# Mutating a minibinder against a Brevundimonas DUF2513 protein

The target is a DUF2513 domain-containing protein from Brevundimonas sp.

Target sequence: MQRNMDFIRDILLRIEEAKGPNMVALLDKDASESDLEKLQYHLALVIEAGLAKGIAAHTMGGKNWLNLNLTWDGHEFVDAVRDPEIWRQTKAGAAKVGAFSLDLLASLAKGLIRKQIEKHTGVELDLG

Starting binder: SAKASAKLIAFVVNDIEAAIRVIVSGEAGPDDPIDLDQIIELSAEVVGVPEPSFVEKLKRATEPVREAPKDVTEEEIKEIVEKIREAFEEANQ

Predicted starting complex, target first:
Amino acid sequence: MQRNMDFIRDILLRIEEAKGPNMVALLDKDASESDLEKLQYHLALVIEAGLAKGIAAHTMGGKNWLNLNLTWDGHEFVDAVRDPEIWRQTKAGAAKVGAFSLDLLASLAKGLIRKQIEKHTGVELDLG
Amino acid sequence: SAKASAKLIAFVVNDIEAAIRVIVSGEAGPDDPIDLDQIIELSAEVVGVPEPSFVEKLKRATEPVREAPKDVTEEEIKEIVEKIREAFEEANQ
Repeated sequence: MQRNMDFIRDILLRIEEAKGPNMVALLDKDASESDLEKLQYHLALVIEAGLAKGIAAHTMGGKNWLNLNLTWDGHEFVDAVRDPEIWRQTKAGAAKVGAFSLDLLASLAKGLIRKQIEKHTGVELDLG
Repeated sequence: SAKASAKLIAFVVNDIEAAIRVIVSGEAGPDDPIDLDQIIELSAEVVGVPEPSFVEKLKRATEPVREAPKDVTEEEIKEIVEKIREAFEEANQ
């Protein structure tokens, strides 16, 4: 299954919006087996990347997590990519270098948001 | 409407069981409570059996978990979970 970066952004935003959701809250009505597999795959990725955490409840039916929450890094990622224009530019930047990792996307998004802050305030931030 | 797959039913039943066990153990903590009623409602919608009478049946079966979680035994958890599984399987027929 291929990684879907728009889906990753969507599930992280939905985790932020809900206080401690279970995986079932991230499935749509009348979900298919394919929808379940897609969610299991992408949740495992964002948890392995350290953007989200949860109580593992794995079964023979696949991976499951309860009480999903964003980590500190997950909050920073979401804060950076919440703006659709920042997200579009982040994806475009990653595509130009032929790299699609959550770490790269986070770094590009953080850099773009810092530039936007400097434009609006006239204050040069420590880009450290 | 199309029947839910056995894999999807197994997933939602396990999700409810896992929620019950976290509530009973107190692992979630007071700042991040698990809303078992909401999980039941969403599970019924996901499986395609959202009828209020069915959802209320499941909520009544799980009432001891909400009312007196410290009194719920392992045997009671297994009984509740099996009752929920049977209910989903019957409703999906």

Every structure and every change in binding here is a prediction rather than a measurement.

## 1. D15V, D32S and S43V

We begin with D15V, D32S and S43V in the binder, and predicted binding is weaker than at the start. In helix 1, valine at 15 still touches target V24 but cannot make aspartate's hydrogen bond to target N64. The loop's S32 gains hydrogen bonds to target N67, and V43 in helix 2 meets target V24, apparently without compensating.

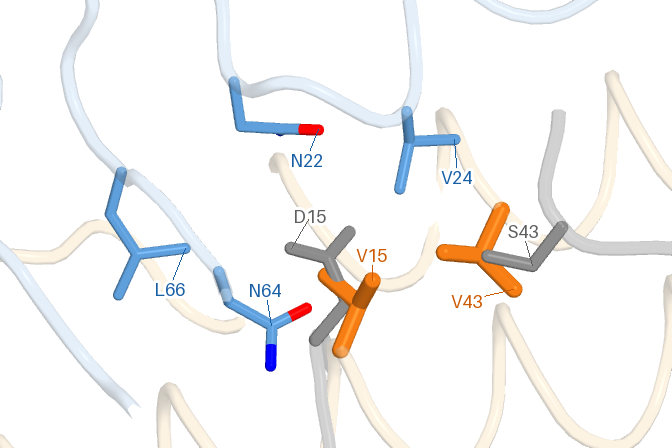
D15V and S43V near target N22, V24, N64 and L66, with old side chains gray, new ones orange and target residues blue. The close-ups each come from a single predicted structure, whose polar contacts are dashed; the discussion ignores those that don't recur across predictions.

## 2. D15F and E76D

D15F with E76D outperforms the start in silico and becomes the incumbent. Where aspartate reached only target V24 and N64, the phenyl ring also lies against N22, M23, W65 and L66. Position 76, in helix 4, has no lasting target contact either way, so I suspect the gain comes from covering this partly hydrophobic patch.

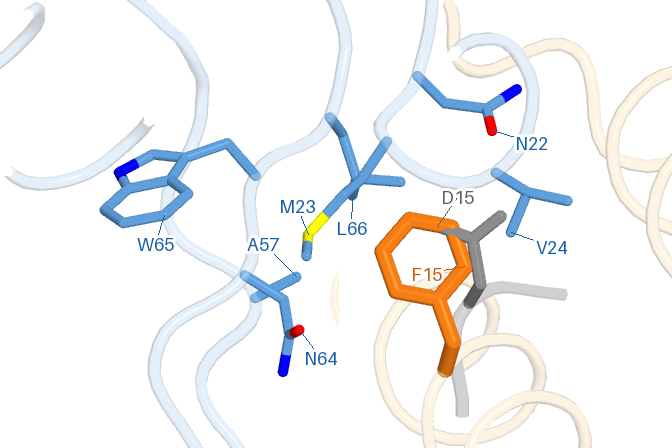
D15F among target N22, M23, V24, N64, W65 and L66.

## 3. F11I, E45D and V46S

With F11I, E45D and V46S, predicted affinity is much lower. Isoleucine at 11, in helix 1, keeps target L36 but misses L27. Serine at 46, in helix 2, also loses L27, along with a backbone hydrogen bond to target D30. Position 45 only grazes the target throughout. Uncovering that leucine may be the cost.

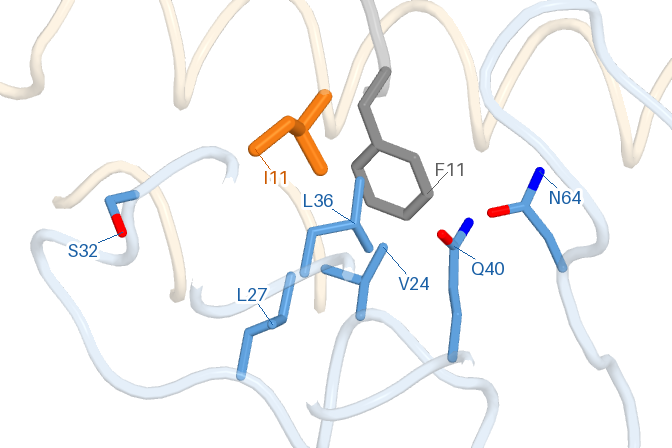
F11I near target V24, L27 and L36.

## 4. K7R, A28L and L42I

K7R, A28L and L42I make the modelled interaction far weaker. In helix 1, R7 forms a salt bridge with target E33; L28 reaches target I55 from the loop; and I42 keeps leucine's contacts with target V24 and A25. But binder D32 loses its hydrogen bonds to target N67, so the bulkier loop may be displaced.

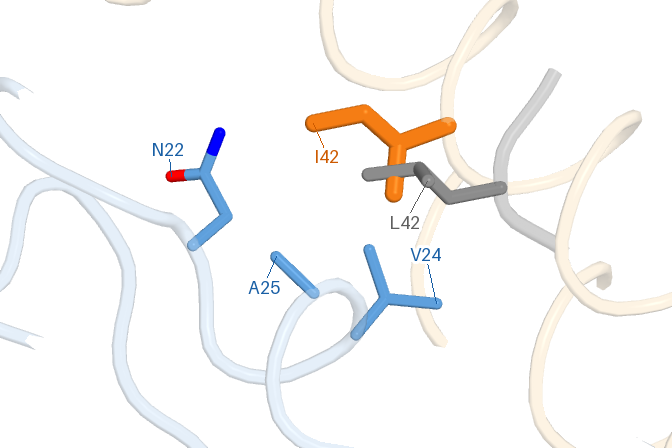
L42I beside target N22, V24 and A25.

## 5. A18Y, A28M and I39V

A18Y, A28M and I39V together underperform badly in silico. No reliable bound structure emerges, so we have no new contacts to read. In the incumbent, A18 in helix 1 rests against A57 on a target strand, where tyrosine may not fit.

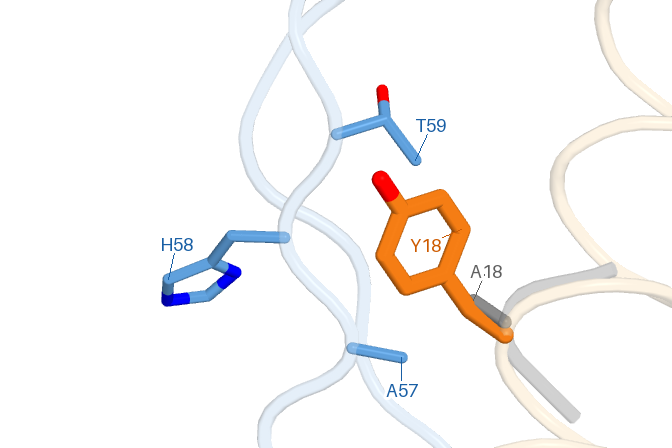
A18Y with target A57, H58 and T59.

## 6. V22I, D32Y and I34H

Next come V22I, D32Y and I34H, and predicted binding is much weaker. Isoleucine at 22 keeps target L66, but the binder's loop lets go: H34 leaves L66, and positions 32 and 33 lose their hydrogen bonds to target N67. That loop plausibly needs both its polar and its hydrophobic hold.

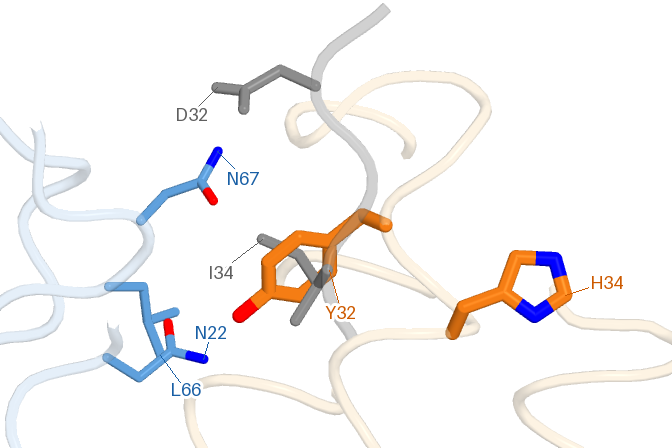
D32Y and I34H near target L66 and N67, with the old binder laid onto the new pose.

## 7. A19E

A19E alone leaves predicted affinity far lower. This helix 1 position still touches target L66, but now puts a charged side chain against a leucine, probably at a cost in shed water. Nearby, binder F15, A18 and V22 lose target W65, A57 and L66 respectively, and new backbone hydrogen bonds from helix 2 do not make up for it.

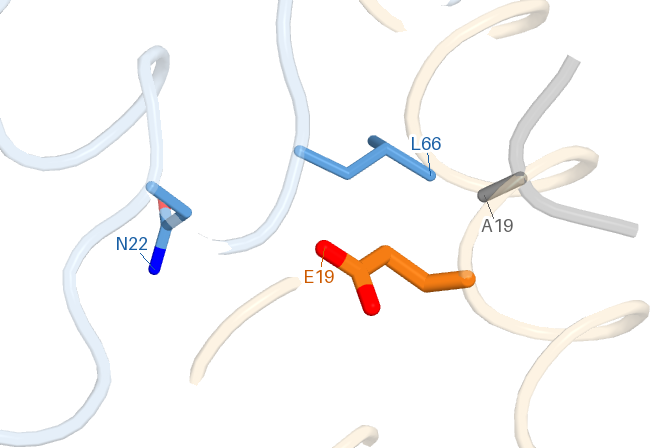
A19E beside target N22 and L66.

## 8. I39L

The modelled interaction gets stronger with I39L, giving us a new incumbent. This helix 2 side chain switches from target N22 to V24, a more natural hydrophobic partner. However, binder F11 and V46 lose target L27, and binder V22 loses L66, so the contacts do not fully explain the gain.

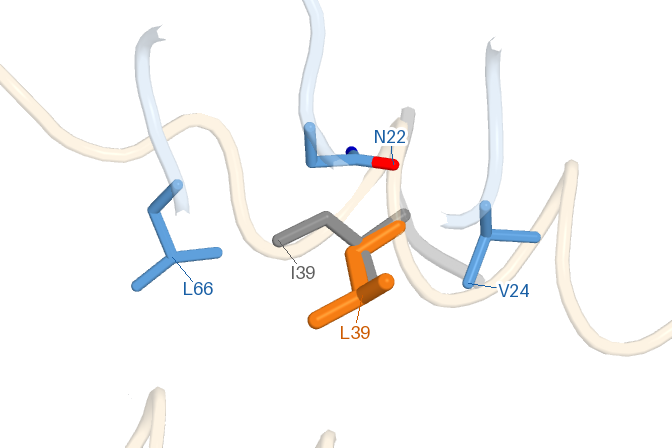
I39L near target N22, V24 and L66.

## 9. K7S, F11M and Q38Y

K7S, F11M and Q38Y give much weaker predicted binding. S7 still touches target E33, though without lysine's charge, and Y38 in helix 2 reaches target G20. Methionine at 11 keeps target L36 but loses V24, perhaps because a flexible chain fills this space less well than a ring.

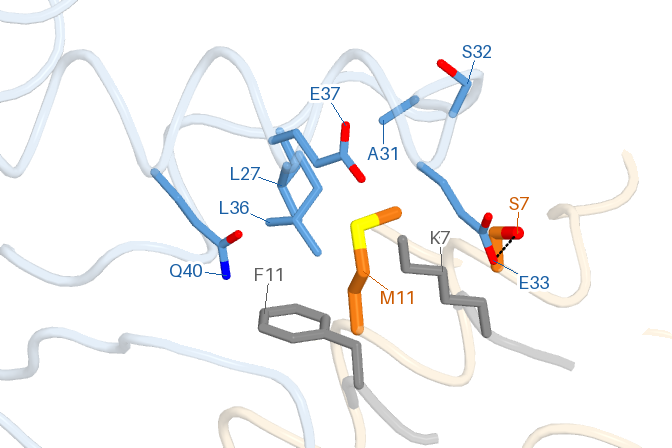
F11M and K7S near target L27, E33, L36 and E37.

## 10. A18P, V22E and P33G

The design with A18P, V22E and P33G underperforms by a wide margin in silico, and its placement on the target is uncertain. Any of them could contribute: proline disrupts helices, glutamate brings charge near target I55, and glycine loosens the loop that hydrogen-bonds to target N67.

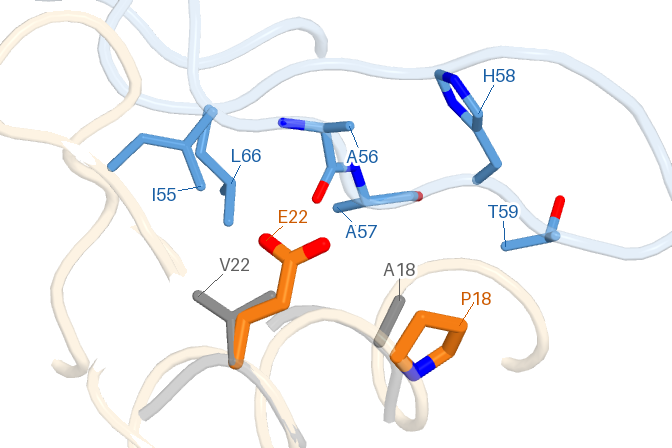
A18P and V22E near target I55, A56, A57 and L66, with the variant laid onto the earlier pose.

## 11. F15V

F15V lowers predicted affinity. Of the broad target patch under the ring, from N22, M23 and V24 across to N64, W65 and L66, valine retains only V24. With just this mutation in play, we can say that phenylalanine matters, probably through its reach.

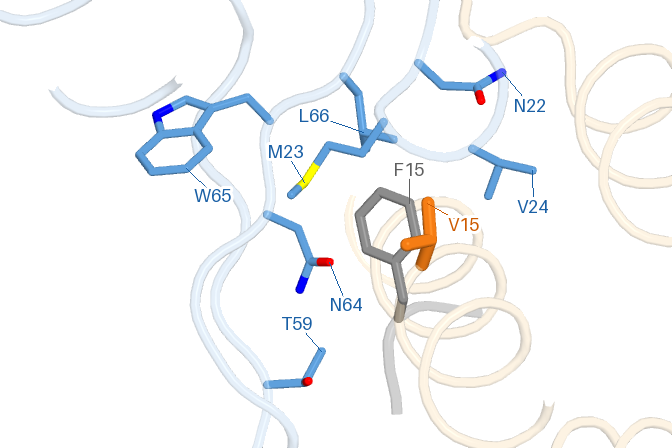
F15V among target N22, M23, V24, N64, W65 and L66.

## 12. F11Y, N14G and F15L

Under F11Y, N14G and F15L, the modelled interaction gets much weaker. Y11 gains a hydrogen bond to target N64, but L15 keeps only N64 and L66 from the ring's patch. Glycine at 14 all but loses target T59 and may destabilize helix 1. A new hydrogen bond seems a poor trade for that coverage.

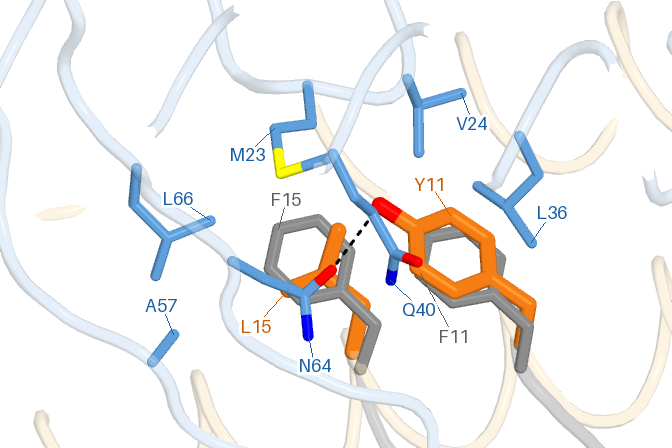
F15L and F11Y near target M23, V24, L36, N64 and L66.

## 13. F11D and V22A

Predicted binding is far weaker for F11D with V22A, and no dependable pose is found. Binder V22 was only brushing target I55 and A56, whereas F11 lay against V24 and L36. A carboxylate between those hydrophobic residues is my likelier suspect.

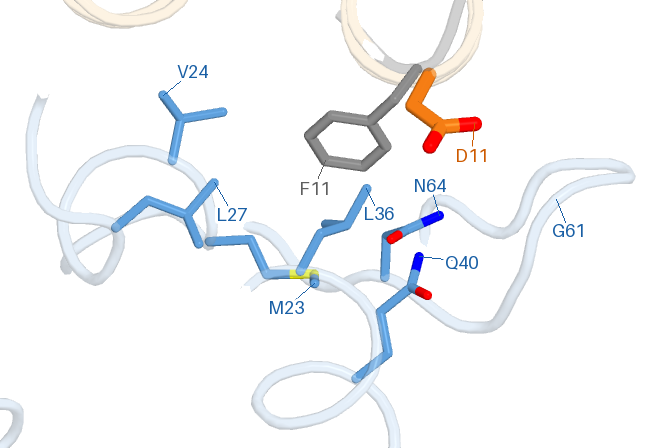
F11D near target V24, L27 and L36, with the variant laid onto the earlier pose.

## 14. A18L and L39V

A18L and L39V yield much lower predicted affinity. V39 moves from target V24 to N22. L18 adds target N64 and L66 to alanine's contact with A57, yet binder N14 loses target T59 and F15 loses A57. The larger residue may be propping the helix away, so extra contacts need not mean a better fit.

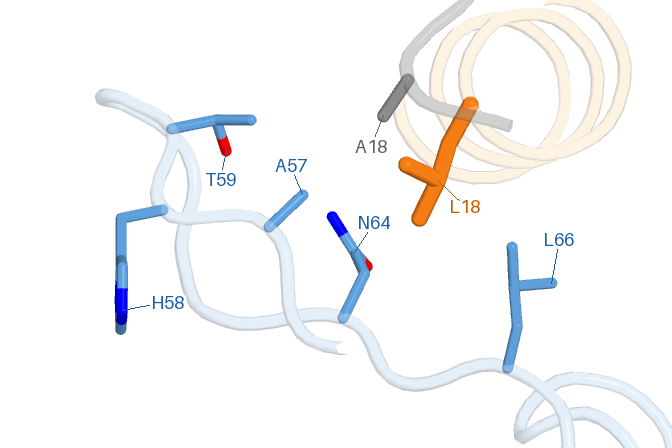
A18L near target A57, T59, N64 and L66.

## 15. K7H, L39V and L42N

K7H, L39V and L42N outperform the incumbent in silico and are all carried forward. H7 stays on target E33, N42 stays on V24 and A25, and V39 shifts to N22. Binder L8, F11 and V22 pick up target D30, N64 and L66 respectively, while F15 loses A57. We cannot assign the credit, but tolerance of L39V here points toward A18L as the previous design's problem.

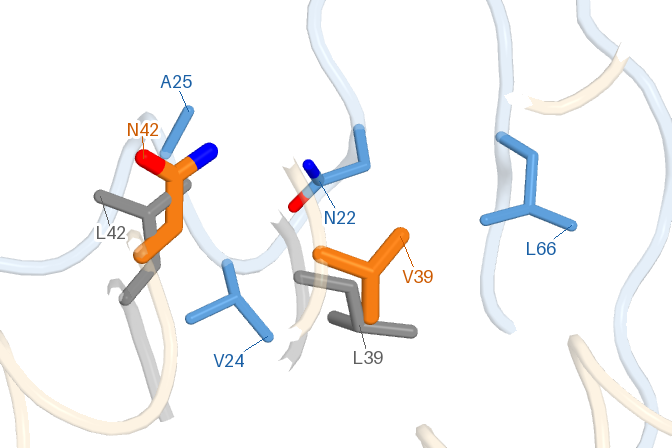
L42N and L39V near target N22, V24, A25 and L66.

## 16. F15Y

F15Y makes the modelled interaction far weaker, with no trustworthy complex to inspect. Tyrosine adds just a hydroxyl to the ring nestled among target M23, V24, W65 and L66. I infer that the site lacks either room for that group or a hydrogen-bond partner.

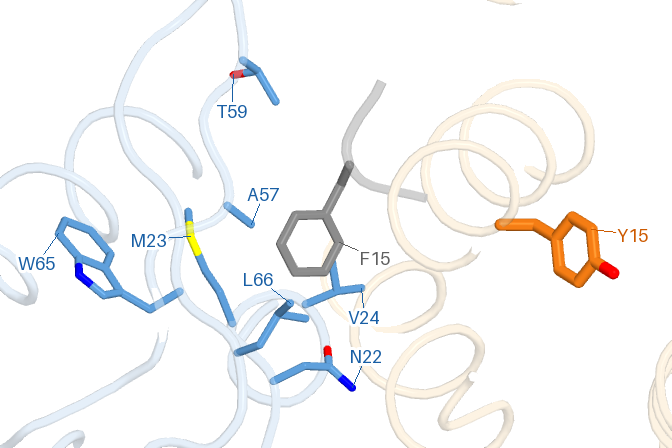
F15Y near target M23, V24, W65 and L66, with the variant laid onto the earlier pose.

## 17. V46Y

With V46Y, predicted affinity is essentially unchanged, and the incumbent stays. Tyrosine keeps target V24 and L27 and trades the backbone hydrogen bond with D30 for one to the backbone of A31. Binder F15 loses target W65 and V22 loses L66, so gains and losses may cancel.

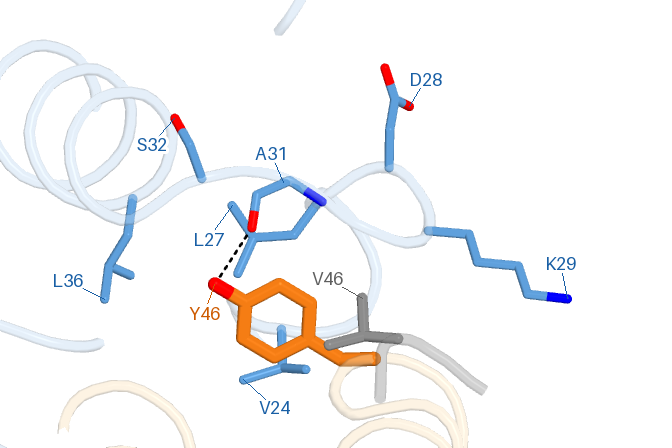
V46Y near target V24, L27 and A31.

## 18. A18Q

A18Q leaves predicted binding much weaker, and the binder cannot be placed with confidence. Alanine sat against target A57, and here its replacement is the only mutation. Together with the tyrosine, proline and leucine designs, this suggests a spot suited to a small, helix-friendly residue.

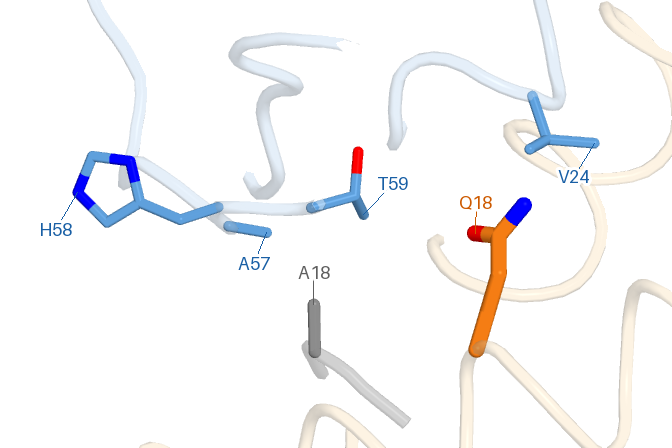
A18Q near target A57, H58 and T59, with the variant laid onto the earlier pose.

## What this target wants

Design 15 is the best overall, with far stronger predicted binding than the start. Relative to that start, it carries K7H, D15F, I39V, L42N and E76D.

Final binder: SAKASAHLIAFVVNFIEAAIRVIVSGEAGPDDPIDLDQVIENSAEVVGVPEPSFVEKLKRATEPVREAPKDVTEEDIKEIVEKIREAFEEANQ

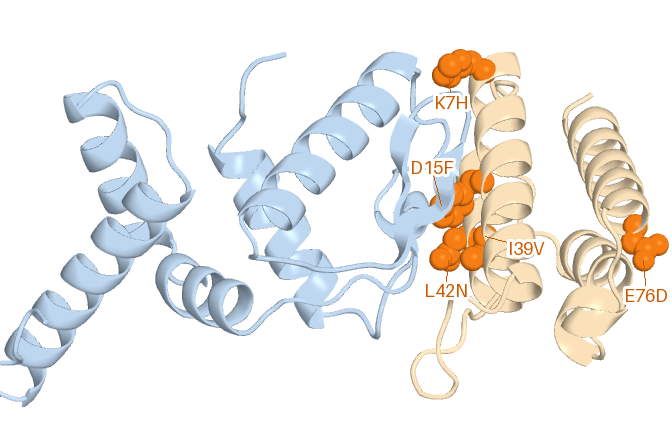
The whole final complex, with the target pale blue, the binder pale orange and side chains that differ from the start as orange spheres.

The predictions favor an interface built around binder helix 1. Phenylalanine at 15 spans the target from M23 and V24 to W65 and L66; valine covers too little, and tyrosine is not tolerated. Alanine suits 18 and 19, facing target A57 and L66. Phenylalanine also appears preferred at 11, against target V24 and L36, though it is only ever replaced alongside other mutations.

Around that core, the models favor keeping binder D32 and P33 hydrogen-bonded to target N67, and I34 against L66. Helix 2 is more permissive: leucine or valine serves at 39, asparagine is accepted at 42, and valine or tyrosine covers target L27 from 46. What the predictions warn against is bulk at 18, charge against the target's hydrophobic residues, and giving up a close-fitting ring for an extra hydrogen bond.